User: The target is interleukin-2 from grass carp (Ctenopharyngodon idella).

Target sequence: MSALNWICALTLALVCSLSAQPVKRSIIAQDMFKTAFKGFKDGISAKCPKDTRLYSPDIQEDCLSSALKCTIAELKVLEVECNVTENDDFMMIYEGLNKEKWNTSSSSPRNCTCELYNQTHVKEFVENMERLVQLLYTRTQ

Starting nanobody, numbered sequentially: QVQLQESGGGLVQAGGSLRLSCAASGSISSIDAAGWYRQAPGKQREFVAISVGGSTDYAGSVKGRFTISRDNAKNTVYLQMNSLEPEDTAVYYCNVASGYRGYWGQGTQVTVSA

A model of the two together, with the target as the first chain:
């Protein structure tokens, strides 16, 4: 067995090891998403008109798909009302909610109407959105 | 790395009670969301209960009989199961989110005899 064979074997093993490392390509990195939520939640009330109200879905296992859709739609309202289009935390949250393939399935799914949810101030809306995301994380990985 | 250890399952007569526990250990800062699911032989895994923040929700078949709770100081999730029926026989799985990561337990068998 030549020294070249050992070098090739080590190189191949290193490449295989790097290729085998878990890569979460379809999910926004959890640390970045957590940081975005913390920054956004802490700072958003100061950026919004005091009278801004948003439909804030309740967390019910049979309404997760509707709740997610409603939350995303209300984020666009928040974006305009609070002028946060270029905010990095907003962009990370919005893109993560839209691009991630969340498991919203239920054994007894319902369509829940966004306009029937309670309206809340922005801080409570963001807190409820974070709770929804935390629940959806129980269903990933 | 977080590990979930379930306990409290076993054999019980109809009408009896059990309390399931799910202790989270390892690199865990908090339990942000928790749930219980169950799978009976030949069936798909089904929802039993969830707890997110201060809110809870239950499958209709267990409302009024089962209670999910959490002890955040112990990083432990509970399922109190009262008035057990043979239809509750299943493997029960604990499910937890911490640090925006989801974890599943290995399951604990609950068997309810007539």
């Amino acid at each position: 067995m030549s020294a070249l064979n050992w070098i090739c074997a080590l190189t191949l093993a290193l490449v295989c090891s790097l290729s085998a490392q878990p890569v979460k390509r379809s999910i926004i990195a959890q640390d970045m998403f957590k940081t975005a939520f913390k920054g956004f939640k802490d700072g958003i009330s100061a950026k919004c008109p005091k009278d801004t109200r948003l439909y804030s879905p309740d967390i019910q296992e049979d309404c997760l798909s509707s709740a997610l859709k409603c939350t995303i739609a209300e984020l666009k309202v928040l974006e305009v009302e609070c002028n946060v289009t270029e905010n990095d935390d907003f962009m990370m949250i919005y893109e993560g909610l839209n691009k991630e393939k969340w498991n919203t399935s239920s054994s007894s799914p319902r369509n829940c109407t966004c306009e029937l949810y309670n309206q809340t101030h922005v801080k409570e809306f963001v807190e409820n959105m974070e709770r929804l995301v935390q629940l959806l994380y129980t269903r990933t990985q | 790395q977080v590990q979930l250890q379930e306990s409290g399952g076993g054999l019980v007569q109809a009408g009896g009670s059990l309390r399931l526990s799910c202790a989270a250990s390892g690199s865990i800062s908090s339990i942000d969301a928790a749930g219980w699911y169950r799978q009976a032989p030949g069936k798909q895994r089904e929802f039993v209960a969830i707890s997110v923040g201060g809110s809870t929700d239950y499958a209709g078949s267990v409302k009024g009989r089962f209670t999910i709770s959490r002890d955040n100081a112990k990083n432990t999730v509970y399922l109190q199961m009262n008035s057990l029926e043979p239809e509750d026989t299943a493997v029960y799985y604990c499910n937890v989110a911490s640090g925006y990561r989801g974890y599943w337990g290995q399951g604990t068998q609950v068997t309810v005899s007539a």

All structures and binding effects here are computed, not measured.

The binder's Tyr100, in CDR3, packs against the target's Gln30, Lys34, Phe37, Glu130, Val133, Gln134 and Tyr137, and hydrogen-bonds to Glu130. Does Tyr100Val increase predicted binding, decrease it or leave it unchanged?

Expert: It decreases it sharply, so the starting design remains the reference, the design each mutant is built on and compared with. No reliable complex emerges. Valine is probably too short to fill the ring's space between the target's helices.

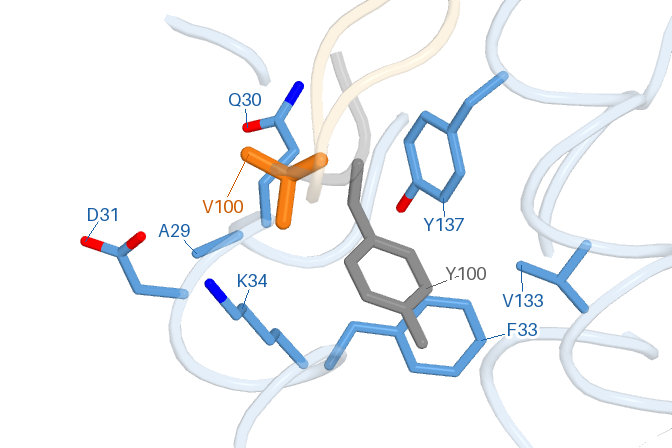
Tyr100Val overlaid on the reference pose near target Gln30, Phe33 and Tyr137, with the old side chain gray, the new one orange and target residues blue. Only one of the repeated predictions is pictured each time, with dashes for its possible hydrogen bonds; the text follows the consensus of the predictions, so the two can differ.

User: Asp57 in CDR2 hydrogen-bonds to the backbone of target Glu61 and lies near the like-charged Asp62. Is Asp57Glu predicted to be favourable?

Expert: No, strongly unfavourable, and the binder's placement becomes uncertain. The extra carbon may push the carboxylate out of position for that bond while keeping the repulsion.

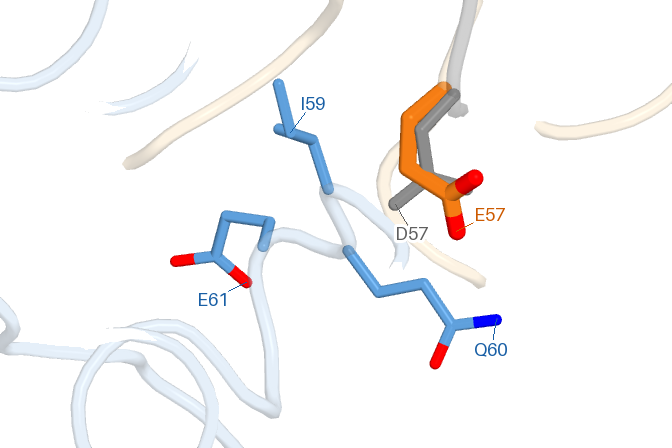
Asp57Glu beside target Ile59, Gln60 and Glu61.

User: Back at the ring between the target's helices, is Tyr100Arg neutral for modelled binding?

Expert: No, it is very detrimental, with no dependable pose. Arginine has reach, but a flexible, charged chain is probably a poor partner for the target's Phe37 and Val133.

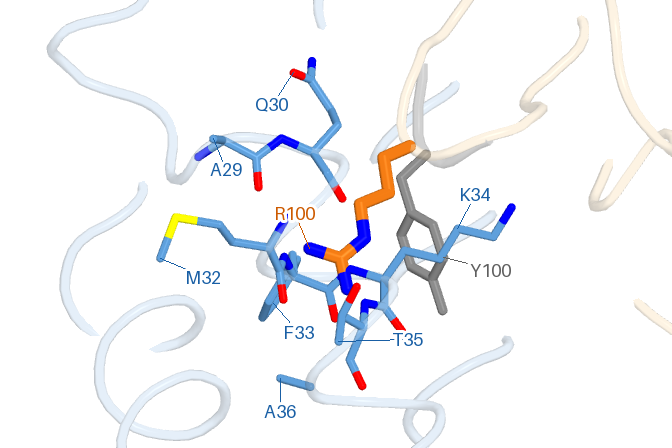
Tyr100Arg overlaid on the reference pose near target Gln30, Phe33 and Lys34.

User: Gly53 in CDR2 only grazes target Arg131. Is predicted binding diminished in Gly53Pro?

Expert: Yes, greatly, and the complex is poorly defined. So faint a contact hardly explains that. Proline may forbid a backbone shape that the loop needs.

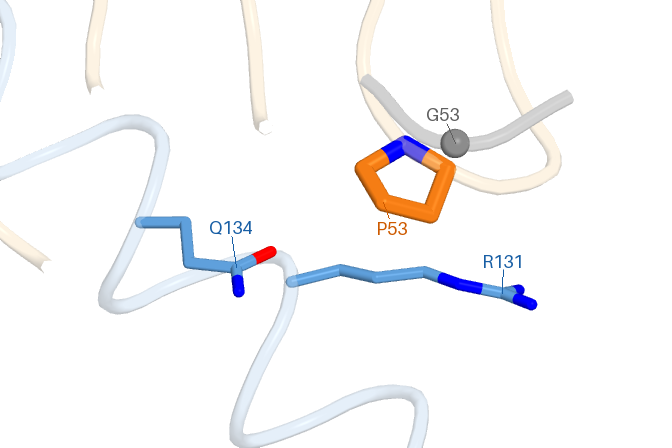
Gly53Pro overlaid on the reference pose near target Arg131 and Gln134.

User: Tyr100 both packs on target Glu130 and hydrogen-bonds to it. How would you classify the computed effect of Tyr100Asn on binding?

Expert: A large decrease, without a trustworthy pose. Asparagine can form hydrogen bonds, but it likely lacks the size and nonpolar surface this site needs.

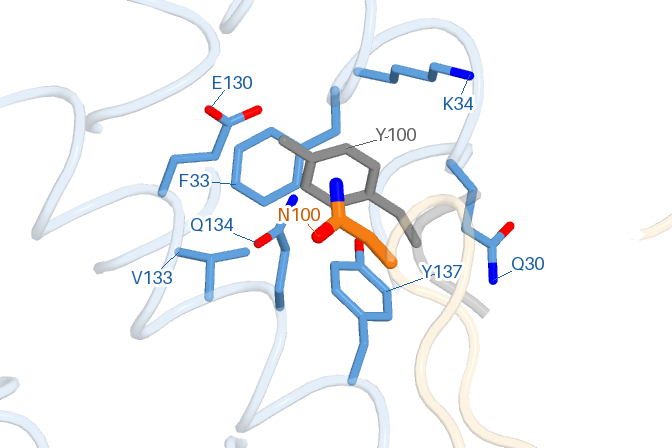
Tyr100Asn overlaid on the reference pose near target Glu130, Val133 and Tyr137.

User: Asn95 in CDR3 rests on target Thr138 and hydrogen-bonds to its backbone. Is Asn95Gln expected to favour binding?

Expert: No, it is heavily unfavourable, and the binder finds no clear position. The amide is retained, so length is the likely problem: a bond to backbone leaves little room for overshooting.

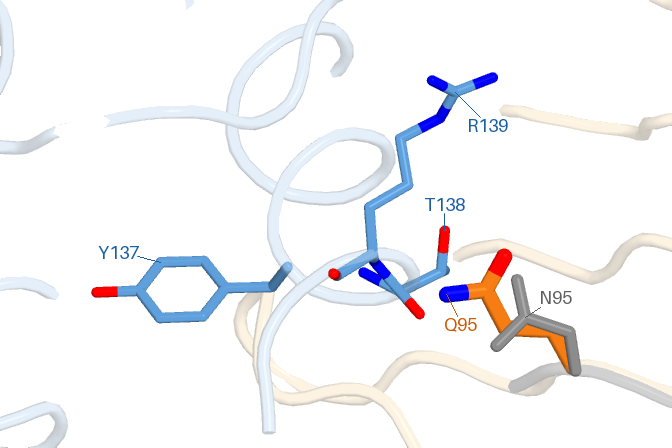
Asn95Gln overlaid on the reference pose near target Tyr137, Thr138 and Arg139.

User: Tyr100His puts a different ring against the target's Phe37, Val133 and Tyr137. Is that neutral in the predictions?

Expert: No, it is severely detrimental and yields no credible complex. Aromaticity alone seems insufficient, as histidine's ring is smaller and more polar.

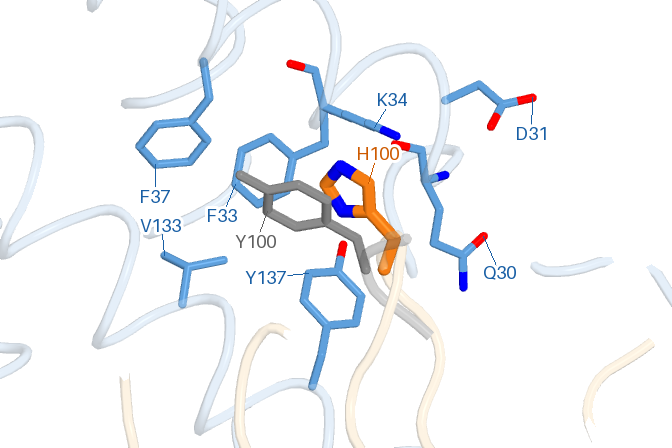
Tyr100His overlaid on the reference pose near target Phe33, Phe37 and Tyr137.

User: Ala33 in CDR1 packs against target Gln134. Does Ala33Ser diminish modelled binding?

Expert: Yes, markedly, leaving the pose in doubt. The added hydroxyl may be crowded, or shielded from water without a hydrogen-bond partner.

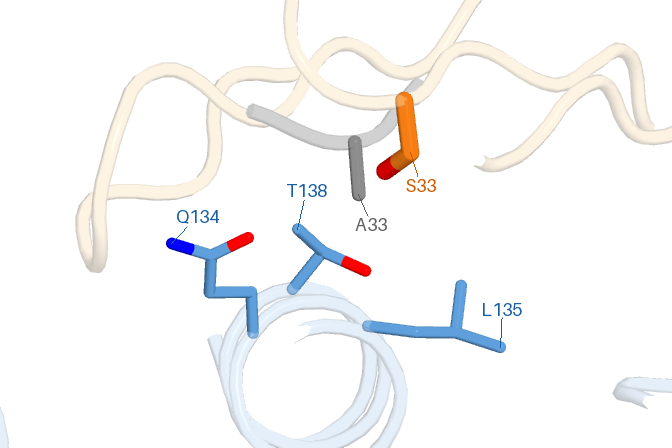
Ala33Ser beside target Gln134, Leu135 and Thr138.

User: Its neighbour Asp32 also leans on target Gln134. Does predicted binding rise, fall or hold with Asp32Thr?

Expert: It falls a long way, and no firm arrangement appears. One packing contact does not explain this well. Aspartate may help shape CDR1 in a way that branched, uncharged threonine cannot.

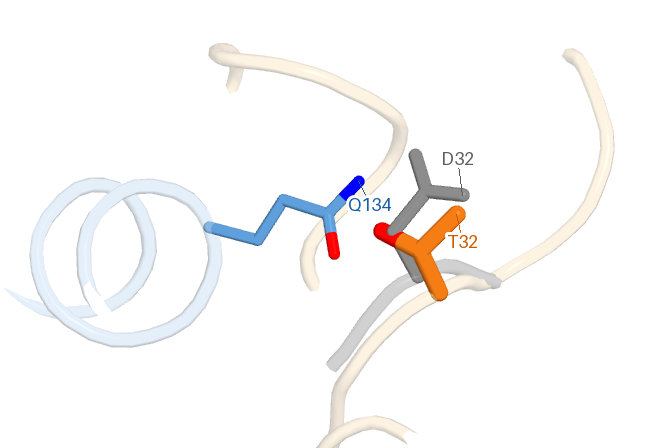
Asp32Thr overlaid on the reference pose near target Gln134.

User: Gly102 in CDR3 shares a backbone-to-backbone hydrogen bond with target Tyr137. Is Gly102Asp a favourable edit for computed binding?

Expert: No, very unfavourable, with no convincing pose. That bond brings the two main chains close, so a side chain, especially a charged one, probably gets in the way.

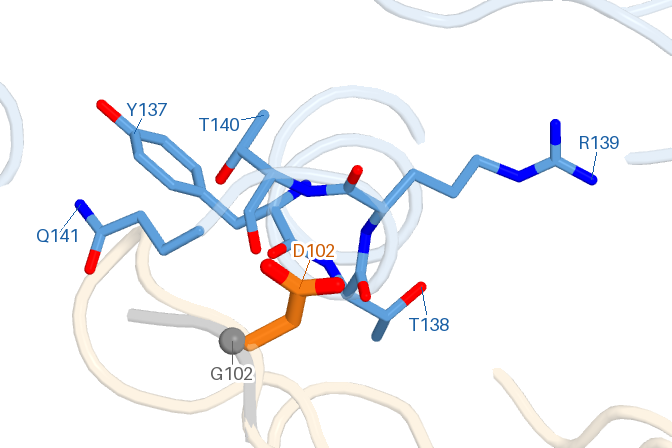
Gly102Asp overlaid on the reference pose near target Tyr137, Thr138 and Gln141.

User: Asp57Phe removes the charge near target Asp62, along with the group that bonds to the Glu61 backbone. Is the predicted net effect neutral?

Expert: No, it is strongly detrimental, and the complex is unresolved. Together with the glutamate mutant, this suggests that a short, well-placed polar group matters more here than relieving repulsion.

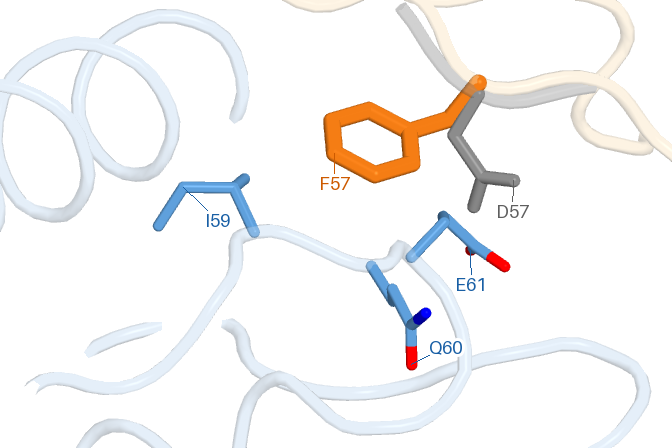
Asp57Phe overlaid on the reference pose near target Ile59, Gln60 and Glu61.

User: Asp32His offers target Gln134 a polar ring in place of the carboxylate. Is expected binding diminished?

Expert: Yes, steeply, and the binder cannot be placed reliably. Polarity alone apparently does not replace aspartate's compact shape or negative charge.

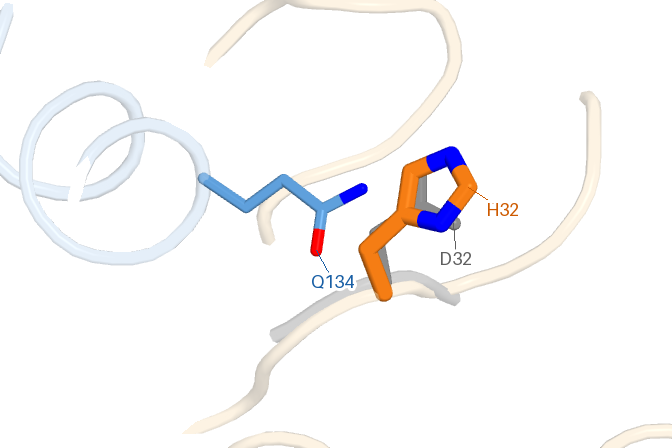
Asp32His overlaid on the reference pose near target Gln134.

User: Asp32Leu makes that same contact with target Gln134 nonpolar. Is modelled binding increased, decreased or unchanged?

Expert: Greatly decreased, again without a secure pose. Leucine resembles aspartate in outline, so the three edits here point toward the carboxylate itself, although the contacts do not show why.

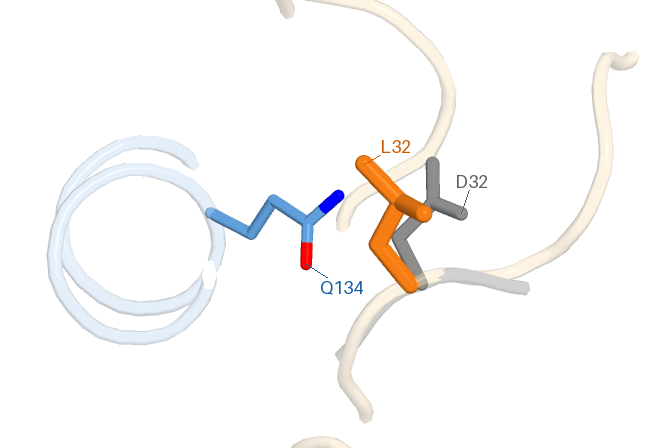
Asp32Leu overlaid on the reference pose near target Gln134.

User: Ile50 in CDR2 packs on the target's Glu61 and Leu135. Do the predictions favour Ile50Lys?

Expert: No, it is highly unfavourable, with no well-defined complex. Lysine could in principle pair with Glu61, but losing snug packing on Leu135 and burying a charge probably cost more.

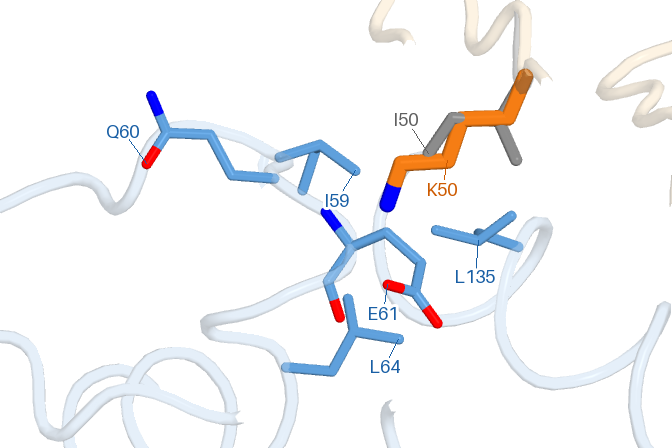
Ile50Lys overlaid on the reference pose near target Glu61, Leu64 and Leu135.

User: Tyr100 lies against the target's Phe37, Val133 and Tyr137 and hydrogen-bonds to Glu130. Is Tyr100Phe neutral for predicted binding?

Expert: No, it is beneficial, and this mutant becomes the reference. The bond to Glu130 goes, but the ring keeps most of its packing and adds target Phe33. Target Gln30 now hydrogen-bonds to the binder's Phe100 backbone and to Arg101, while the binder's Ala97 loses its packing on target Tyr137 and Thr138. The site appears to want a large, nonpolar ring, which may seat better without the hydroxyl.

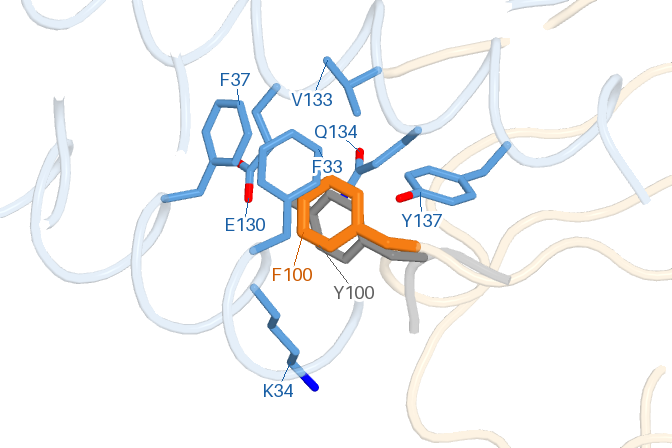
Tyr100Phe among target Phe33, Phe37, Glu130, Val133 and Tyr137.

User: Tyr103 in CDR3 just brushes target Gln141. Does adding Tyr103Val diminish computed binding?

Expert: No, it enhances it, and the reference now carries Tyr100Phe + Tyr103Val. Valine makes no lasting contact with the target, but the binder's Asn95 regains the packing on target Thr138 that it had at the start. The benefit is probably indirect, perhaps from the way CDR3 settles.

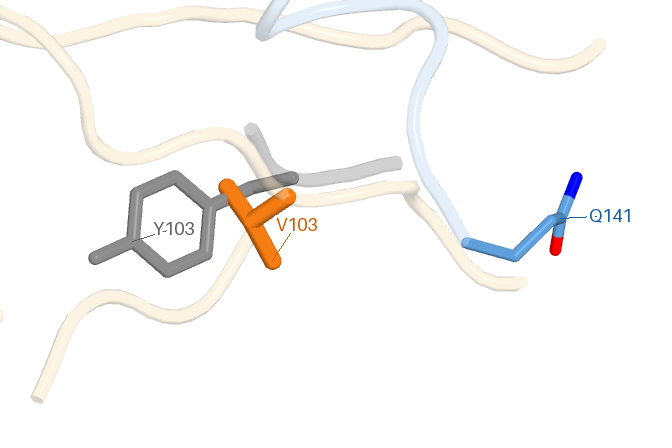
Tyr103Val with target Gln141.

User: Gly99 in CDR3 makes only glancing contact with target Gln134. How would you classify the predicted effect of Gly99Asn?

Expert: Binding is predicted to increase, and the edit joins the reference. Asparagine only skims the target's Lys34 and Gln134, but the backbone of neighbouring Phe100 gains a hydrogen bond to Gln134. Replacing flexible glycine may steady the loop in a suitable shape.

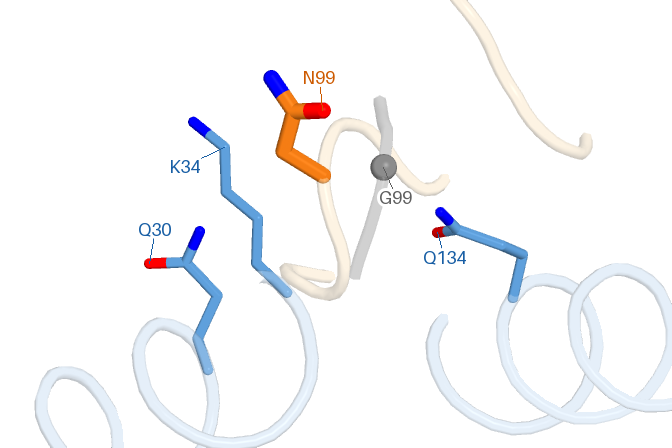
Gly99Asn near target Gln30, Lys34 and Gln134.

User: Phe100 now packs on the target's Phe33, Lys34, Phe37, Glu130, Val133, Gln134 and Tyr137, with that backbone bond to Gln134. Is Phe100His expected to be favourable?

Expert: No, it is strongly unfavourable, so the reference keeps phenylalanine. No reliable pose is found. As in the starting design, histidine is probably too small and polar for this site.

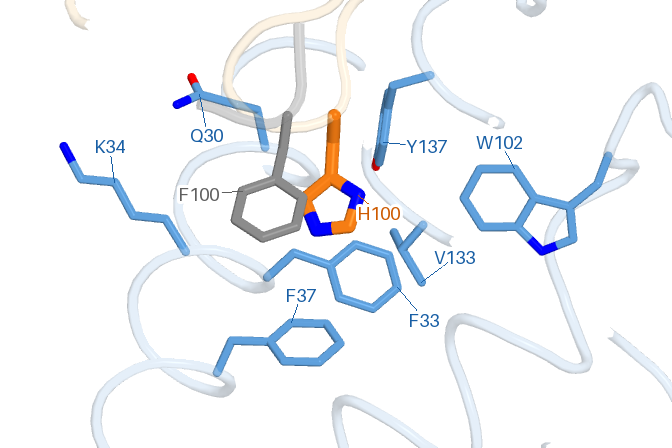
Phe100His overlaid on the reference pose near target Phe33, Phe37 and Tyr137.

User: Which design comes out best overall?

Expert: Gly99Asn + Tyr100Phe + Tyr103Val, which is predicted to bind far better than the starting nanobody and has a confidently modelled interface.

Final sequence: QVQLQESGGGLVQAGGSLRLSCAASGSISSIDAAGWYRQAPGKQREFVAISVGGSTDYAGSVKGRFTISRDNAKNTVYLQMNSLEPEDTAVYYCNVASNFRGVWGQGTQVTVSA

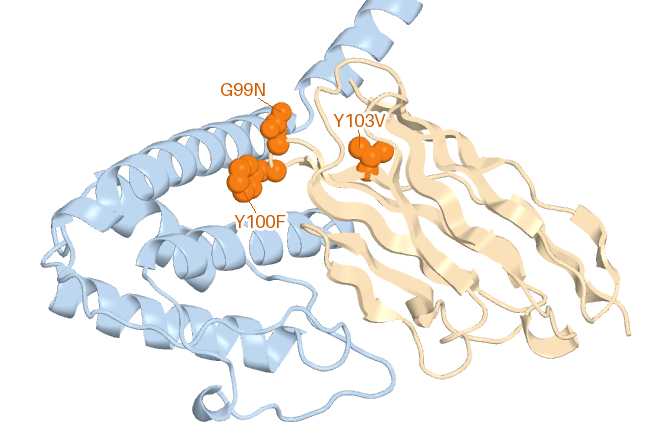
The whole final complex, with the target pale blue, the binder pale orange and the side chains that differ from the start as orange spheres.

User: What does this target want from a binder?

Expert: The predictions favour a large, nonpolar ring at binder position 100, set among the target's Phe33, Phe37, Val133 and Tyr137. Phenylalanine does best and tyrosine serves, while smaller, more polar or charged replacements fare far worse.

Around that anchor, they favour short side chains: the binder's Asp32 and Ala33 against target Gln134, Asn95 at the target's Thr138 backbone, and Asp57 at its Glu61 backbone. Even one extra carbon at 57 or 95 is costly. Binder position 50 appears to need nonpolar packing on target Leu135.

The final model also has the binder's Tyr37, Arg101 and Trp104 hydrogen-bonding to target Arg139, Gln30 and the Thr138 backbone, respectively. The binder's Phe47, Val52 and Ala97 add packing, though none of these six positions is tested by an edit.

The predictions argue against proline at binder position 53 and against introducing a charge at 50, 100 or 102. They favour keeping the close contacts intact and tuning the CDR3 positions that hardly touch the target, with asparagine at 99 and valine at 103.